Biochemist: The target is holo-[acyl-carrier-protein] synthase: MIYGIGTDLVDPARIAGSLERYGERFARRVLADSEWSEYVRQTRPEVFLAKRFAAKEAFSKAVGTGLRTPVMFGNIAVQHDTQGKPYFEFHQELIDWIGQRGIVSHHLSISDELTLASAFVVLEK

The starting nanobody is: QLQLVESGGGLVQAGGSMRLSCAASRNSNIAVMGWHRQAPGKQRELVAKIGIRGIYYADSVKGRFTISRDNTKNTVYLQMNSLKVEDTAVYYCAADEFGKVLRYWGQGTQVTVSS

In silico complex, binder last:
């Protein structure tokens, strides 16, 4: 049964601007600790961050609260399976919070082009 | 339900080594396995985890602890070297399944490092 859906669109150029203005502080705000090693290896960091930003915003819309503690960027990691399919890994604080709402599973899809990253999230109860 | 069975804890002298094991009870679609610890009076903290694409270590254990995974047995190992008294804690195995919210936990195994 569907609990909620969310989508978000992010222009990598806006992410590039935030990186120029705030440096690694911006990336640290977007990423969970477990995402950092992959981030520092990226040749296009603005595209990488745009996809992560879009995915986490889409999640916050799917839960229905937006970004409010414990629904925070640092509590959400985007990981990939062996075929490159994205999925979420959550900090325990967030697991407890979304579990209290009856949410049991999630689905994540991410797409990008040169000017746009998009994400789509479905949460099931 | 997925069950996690830990083994290998006990008493060890500071500077010594210990290996923990955790086996998953069924052939499930496990994305991430890892170890957390809880010292007396402290909150449970992530120690190390191993996923499809990488391994994470907490700063306090980097260079001393090594996590590895045997996918044919759905088993994760934590090799702990150069142990310190502050590593004394209950160590819990954890596992996440792909696309699921719930994190599964083992019962915990005590590790005690004596000075």
């Amino acid at each position: 049964m569907i609990y909620g859906i969310g989508t978000d669109l992010v222009d990598p150029a806006r992410i590039a601007g935030s990186l120029e203005r705030y440096g690694e502080r911006f990336a640290r705000r977007v990423l969970a600790d477990s995402e950092w090693s992959e981030y520092v290896r990226q040749t296009r960091p603005e595209v990488f961050l745009a996809k992560r930003f879009a995915a986490k915003e889409a999640f916050s819309k799917a839960v229905g609260t937006g970004l409010r503690t414990p629904v925070m960027f640092g509590n959400i990691a985007v990981q990939h399976d062996t075929q490159g399919k994205p999925y979420f890994e959550f900090h325990q604080e967030l697991i407890d919070w979304i579990g209290q709402r009856g949410i049991v599973s999630h689905h994540l899809s991410i797409s990008d082009e040169l000017t746009l990253a998009s994400a789509f999230v479905v949460l099931e109860k | 339900q997925l069950q996690l069975v830990e083994s290998g804890g006990g008493l060890v002298q500071a500077g010594g080594s210990m290996r923990l094991s955790c086996a998953a009870s069924r052939n499930s679609n496990i994305a991430v396995m890892g170890w957390h610890r809880q010292a007396p009076g402290k909150q449970r903290e992530l120690v190390a985890k191993i996923g499809i694409r990488g391994i994470y270590y907490a700063d306090s254990v980097k260079g001393r602890f090594t996590i590895s995974r045997d996918n044919t047995k759905n088993t994760v190992y934590l090799q702990m070297n150069s142990l310190k008294v502050e590593d004394t804690a209950v160590y819990y195995c954890a596992a996440d399944e792909f696309g699921k919210v719930l994190r599964y936990w083992g019962q915990g195994t005590q590790v005690t490092v004596s000075s």

Structural biologist: All the structures and binding outcomes here are computed predictions, not measurements.

Biochemist: Numbering each chain sequentially, is the nanobody's p.Lys100Gln mutant predicted to bind worse than the starting design?

Structural biologist: Yes, far worse. Lys100 in CDR3 only grazes target Val104, Ser105 and His106, yet with glutamine the nanobody cannot be placed reliably. Lysine's charge or reach may matter, but such light contacts don't explain the loss.

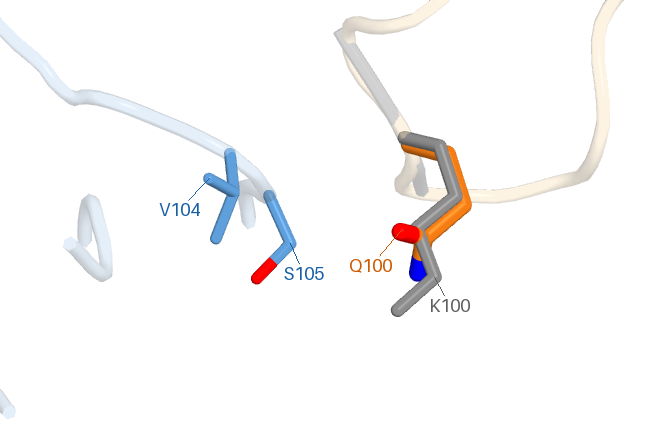
The p.Lys100Gln substitution beside target Val104 and Ser105, with the old side chain gray, the new one orange and target residues blue. These views use one predicted model apiece and draw its polar contacts as dashes; the discussion ignores those that don't recur across predictions.

Biochemist: Is predicted binding better, worse or the same with p.Arg53Ser?

Structural biologist: About the same, so arginine stays. Arg53 in CDR2 rests against target His80. Serine instead hydrogen-bonds to that residue's backbone and to target Gln79, which it also touches, apparently an even trade.

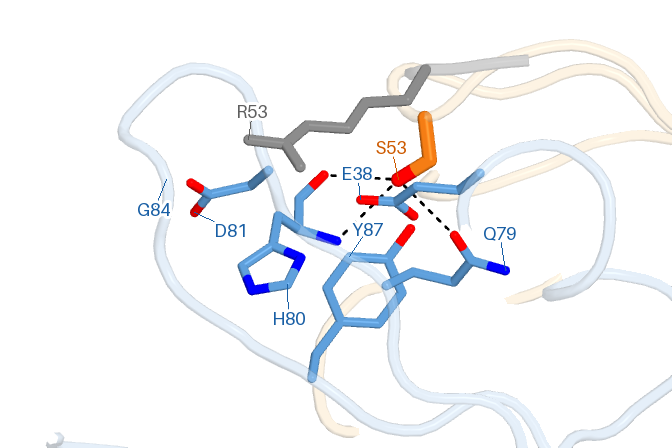
The p.Arg53Ser substitution near target Gln79, His80 and Asp81.

Biochemist: Is p.Phe98Tyr expected to be deleterious to binding?

Structural biologist: Yes, deleterious. Either ring in CDR3 lies against target Asp81 and Tyr87, but the mutant loses the contact between binder Ile52 and target Asp81. In this setting, the added hydroxyl may disturb neighbouring packing.

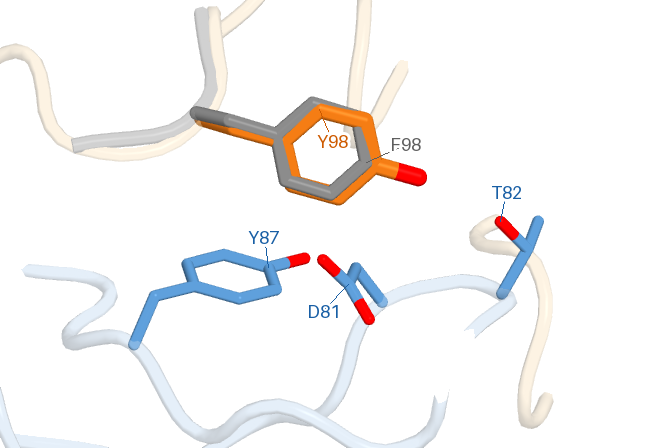
The p.Phe98Tyr substitution with target Asp81, Thr82 and Tyr87.

Biochemist: Is p.Val101Trp modelled as a worse binder?

Structural biologist: Yes, much worse. Val101 in CDR3 nestles among target Ile95, Ile98, Ile103 and Val104, and pairs with Val104 through a backbone hydrogen bond. Tryptophan yields no dependable complex, probably because it cannot fit this hydrophobic patch while the backbones stay paired.

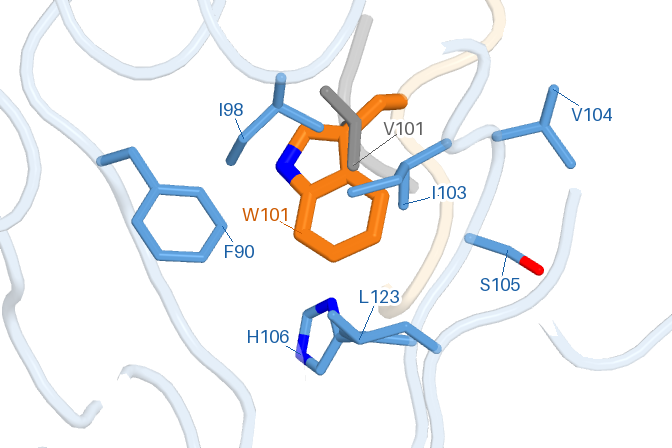
The p.Val101Trp substitution among target Phe90, Ile98, Ile103 and Val104.

Biochemist: How does p.Lys49Gly compare in predicted binding?

Structural biologist: It is far worse. Lys49 in CDR2 lies against target Glu89 and forms a salt bridge with it. Glycine removes both the charge and the side chain, which plausibly explains why no convincing binding arrangement emerges.

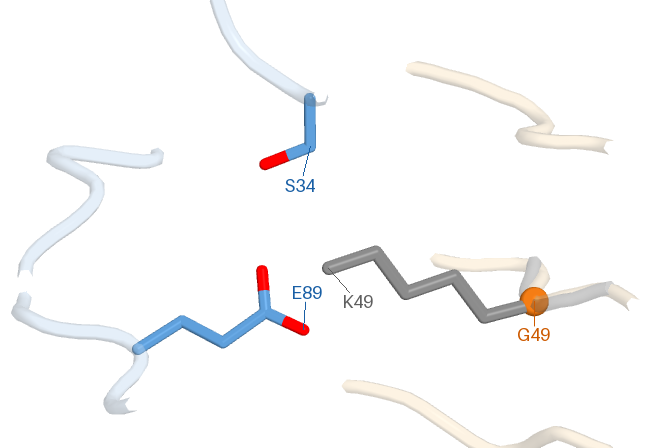
The p.Lys49Gly mutant laid onto the earlier design's pose, with target Ser34 and Glu89.

Biochemist: Does p.Ile52Pro harm predicted binding?

Structural biologist: No, it helps, and this becomes the best design so far. Ile52 in CDR2 contacts target Asp81 and Thr82. Proline keeps only the Asp81 contact, but binder Arg53 gains a hydrogen bond to that residue's backbone. Proline's restricted geometry may hold the loop in a useful shape.

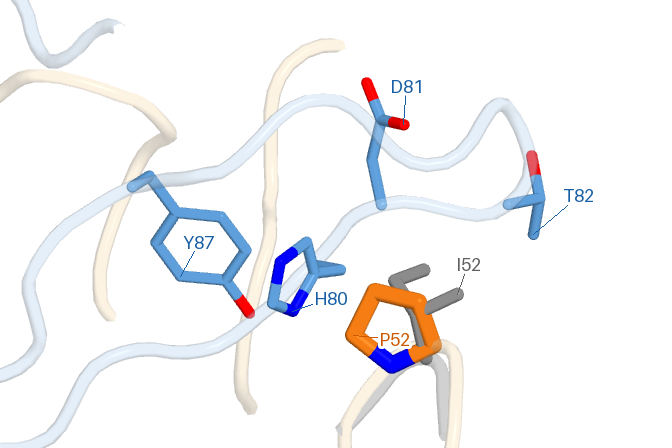
The p.Ile52Pro substitution beside target His80, Asp81, Thr82 and Tyr87.

Biochemist: Is p.Val32Thr predicted to bind worse than that design?

Structural biologist: No, far better, and it is carried forward. Val32 in CDR1 only brushes target Tyr87 and Glu89, whereas threonine hydrogen-bonds to Glu89. Replacing a methyl with a hydroxyl preserves the shape and likely gives the carboxylate a more suitable neighbour.

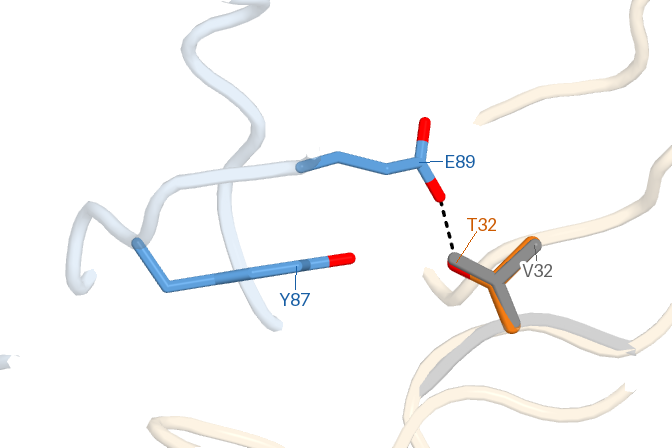
The p.Val32Thr substitution with target Tyr87 and Glu89.

Biochemist: Does p.Val101Leu come out better, worse or the same?

Structural biologist: Far worse in predicted binding. Valine's hydrophobic packing and backbone pairing with target Val104 give way to an uncertain placement. Leucine is hydrophobic too, so together with tryptophan it suggests that the site needs a compact side chain, perhaps a beta-branched one.

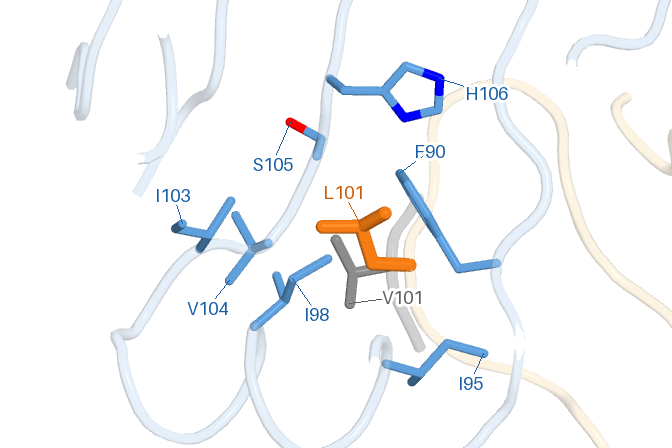
The p.Val101Leu substitution among target Ile95, Ile98, Ile103 and Val104.

Biochemist: Is combining p.Tyr56Lys and p.Phe98His deleterious to modelled binding?

Structural biologist: Yes, severely. Binder Tyr56 in CDR2 sits against target Asp33 and Ser34, and binder Phe98 against target Asp81 and Tyr87. The mutant has no trustworthy bound structure. More polar side chains may pack poorly here, but neither substitution can be blamed individually.

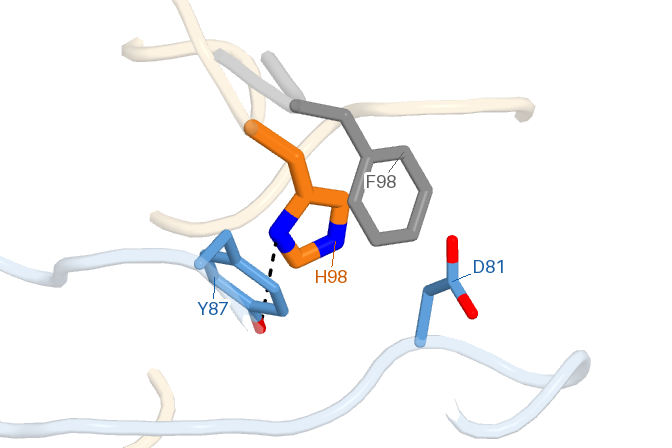
The p.Phe98His substitution beside target Asp81 and Tyr87.

Biochemist: Is the mutant with p.Gly54Asn and p.Leu102Arg expected to bind worse than the best design so far?

Structural biologist: No, better, so both are kept. Gly54 in CDR2 has no stable partner, while asparagine reaches target Gln79. Position 102 in CDR3 makes no lasting contact either way. Binder Arg53 gains a hydrogen bond to the backbone of target Thr82, and binder Lys100 gains one to target Ser105 and a backbone hydrogen bond with His106. Binder Lys49 loses its packing against target Glu89 but keeps the salt bridge. Either substitution, or both, could be responsible.

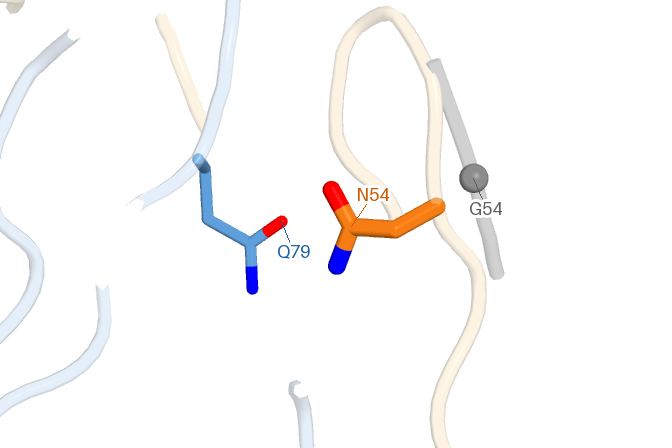
The p.Gly54Asn substitution beside target Gln79.

Biochemist: Against that design, is predicted binding with p.Phe98Leu better, worse or unchanged?

Structural biologist: Essentially unchanged, and phenylalanine stays. Leucine retains the contact with target Tyr87 but not Asp81, while binder Asn54 gains a hydrogen bond to target Gln79. An aromatic ring therefore seems dispensable here.

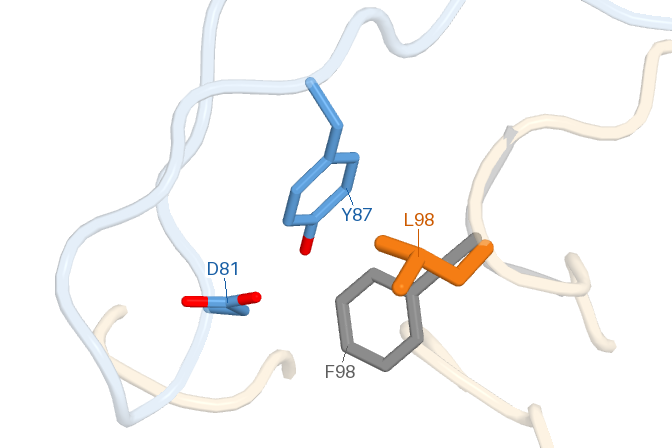
The p.Phe98Leu substitution with target Asp81 and Tyr87.

Biochemist: Is p.Phe98Tyr deleterious in this newer background?

Structural biologist: No, it is predicted to be neutral, and it isn't adopted. Like phenylalanine, tyrosine meets target Asp81 and Tyr87, and binder Asn54 again adds a hydrogen bond to target Gln79. The same substitution hurts the starting design, so its effect appears to depend on its surroundings, possibly the residue at binder position 52.

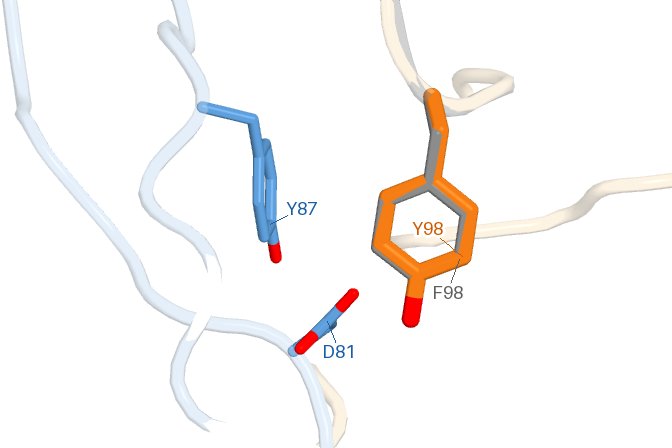
The p.Phe98Tyr substitution beside target Asp81 and Tyr87.

Biochemist: Do p.Phe98Pro and p.Lys100Gln together make predicted binding worse?

Structural biologist: Yes, far worse. Proline still contacts target Asp81 and Tyr87, but glutamine loses lysine's hydrogen bonds with target Ser105 and His106 and merely skims that strand. Binder Thr32 switches its hydrogen bond from target Glu89 to Tyr87, and binder Arg53 lets go of the backbone of target Asp81 and Thr82. New packing of binder Lys49 on target Glu89 and binder Pro52 on target Thr82 evidently fails to compensate. This mutant alone cannot apportion the damage.

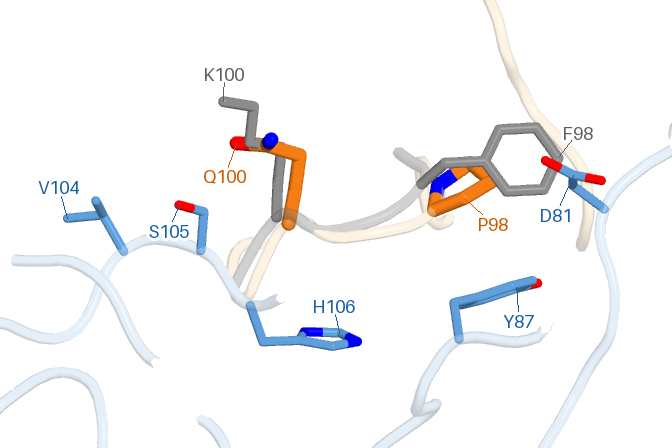
The p.Phe98Pro and p.Lys100Gln substitutions with target Asp81, Tyr87, Val104, Ser105 and His106.

Biochemist: Where does p.Gly99Leu stand against the best design so far?

Structural biologist: Its computed binding is much worse. Gly99 in CDR3 hydrogen-bonds to target His106, backbone to backbone, and with leucine the complex cannot be modelled with confidence. That close approach may leave no room for a bulky side chain, or may require a backbone shape that favors glycine.

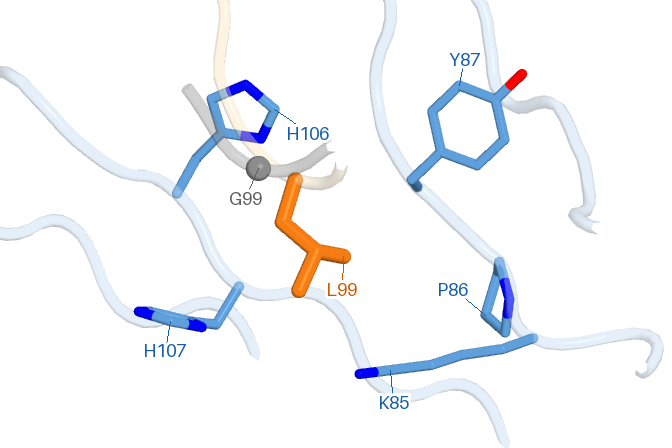
The p.Gly99Leu mutant laid onto the earlier design's pose, with target Lys85, Pro86, Tyr87, His106 and His107.

Biochemist: Is p.Thr32Val with p.Tyr56Leu expected to harm binding?

Structural biologist: Yes, greatly. Valine gives up threonine's hydrogen bond and close packing with target Glu89, and leucine keeps tyrosine's contact with target Ser34 but not Asp33. The backbone hydrogen bonds linking binder Arg53 to target Thr82 and binder Lys100 to target His106 also go, although binder Lys49 gains packing on target Glu89 and binder Asn54 a hydrogen bond to target Gln79. Reversing the favorable threonine substitution probably contributes, while leucine's share is unknown.

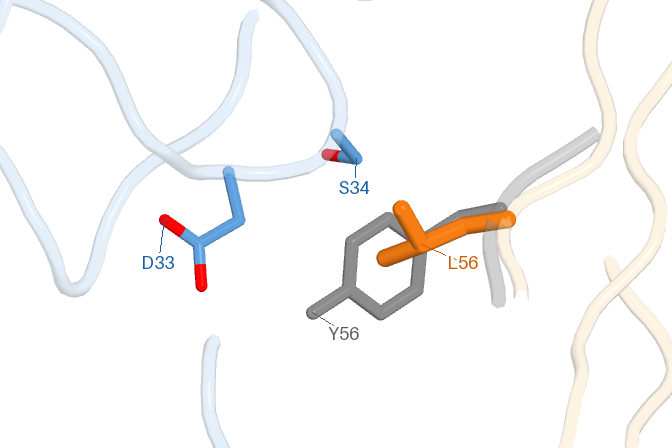
The p.Tyr56Leu substitution beside target Asp33 and Ser34.

Biochemist: Is p.Arg103Thr predicted to be a weaker binder?

Structural biologist: Yes, by a wide margin. Arg103 in CDR3 hydrogen-bonds to target Gln92 and the backbone of Phe90, and leans on target Ile95. Threonine keeps only the Gln92 bond, presumably lacking the reach for the rest. Binder Lys100 also loses its bonds with target Ser105 and His106, suggesting that arginine steadies the wider loop.

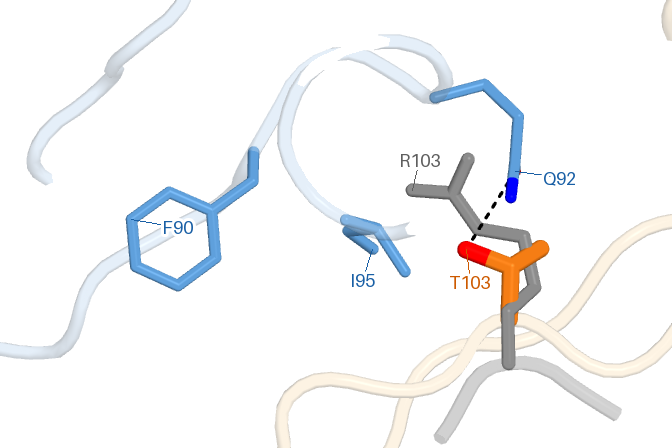
The p.Arg103Thr substitution with target Phe90, Gln92 and Ile95.

Biochemist: Is p.Phe98Pro alone better, worse or the same for modelled binding?

Structural biologist: Far worse, so proline is damaging even with binder Lys100 intact. It keeps the contacts with target Asp81 and Tyr87, and binder Ala31 and Lys49 gain packing on target Asp81 and Glu89, respectively. However, binder Thr32 again trades target Glu89 for Tyr87, and binder Arg53 loses its bonds to the backbone of target Asp81 and Thr82. Proline may reshape CDR3 enough to shift how the other loops sit.

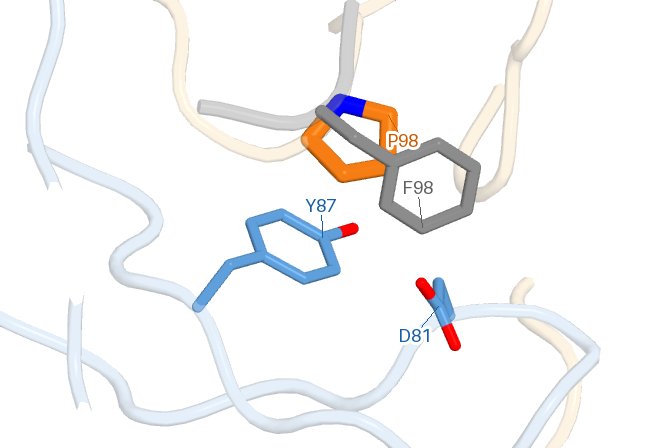
The p.Phe98Pro substitution beside target Asp81 and Tyr87.

Biochemist: Is p.Tyr56Phe deleterious to predicted binding?

Structural biologist: No, it is neutral, and tyrosine stays. Both rings rest on target Asp33 and Ser34, so the hydroxyl seems to add little.

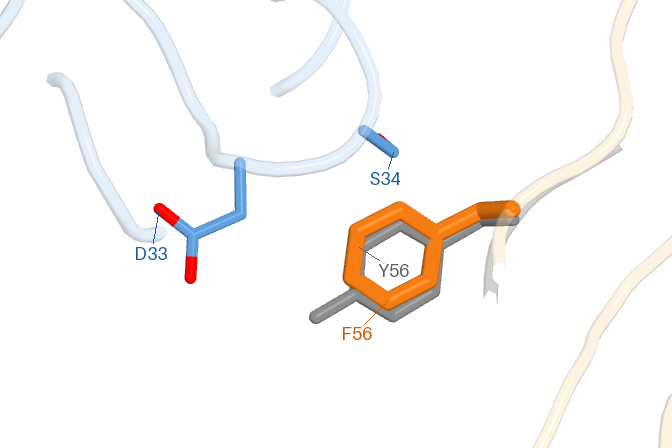
The p.Tyr56Phe substitution with target Asp33 and Ser34.

Biochemist: Which design ranks best overall?

Structural biologist: The one carrying p.Val32Thr, p.Ile52Pro, p.Gly54Asn and p.Leu102Arg. It is predicted to bind far better than the starting design, with a confidently modelled interface. Its sequence is: QLQLVESGGGLVQAGGSMRLSCAASRNSNIATMGWHRQAPGKQRELVAKIGPRNIYYADSVKGRFTISRDNTKNTVYLQMNSLKVEDTAVYYCAADEFGKVRRYWGQGTQVTVSS

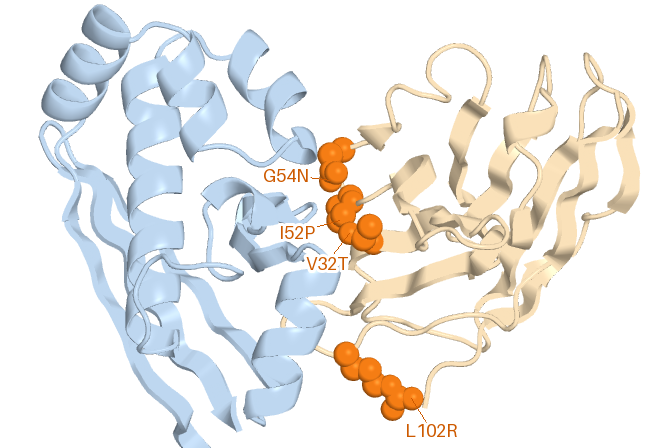
The whole final complex, with the target pale blue, the binder pale orange and side chains that differ from the start as orange spheres.

Biochemist: What does this target want from a binder?

Structural biologist: The predictions favor a CDR3 that pairs its backbone with the target strand from Val104 to His106. On the binder, that means glycine at 99, lysine at 100 and a compact valine at 101 against the hydrophobic patch, with a long arginine at 103 reaching target Phe90, Gln92 and Ile95. Binder position 98 covers target Tyr87 and accepts phenylalanine, leucine or, depending on the background, tyrosine.

They also favor meeting target Glu89 with a positive charge from binder Lys49 and a hydroxyl from binder Thr32. In CDR2, proline suits position 52 beside target Asp81, arginine or serine serves at 53 in the starting design, and either tyrosine or phenylalanine at 56 covers target Asp33 and Ser34. Binder Asn54 and Arg102 are supported only as a pair.

The changes they disfavor in the binder are added bulk at 99 or 101, proline at 98, glutamine at 100, a short side chain at 103, and removing either polar partner of target Glu89.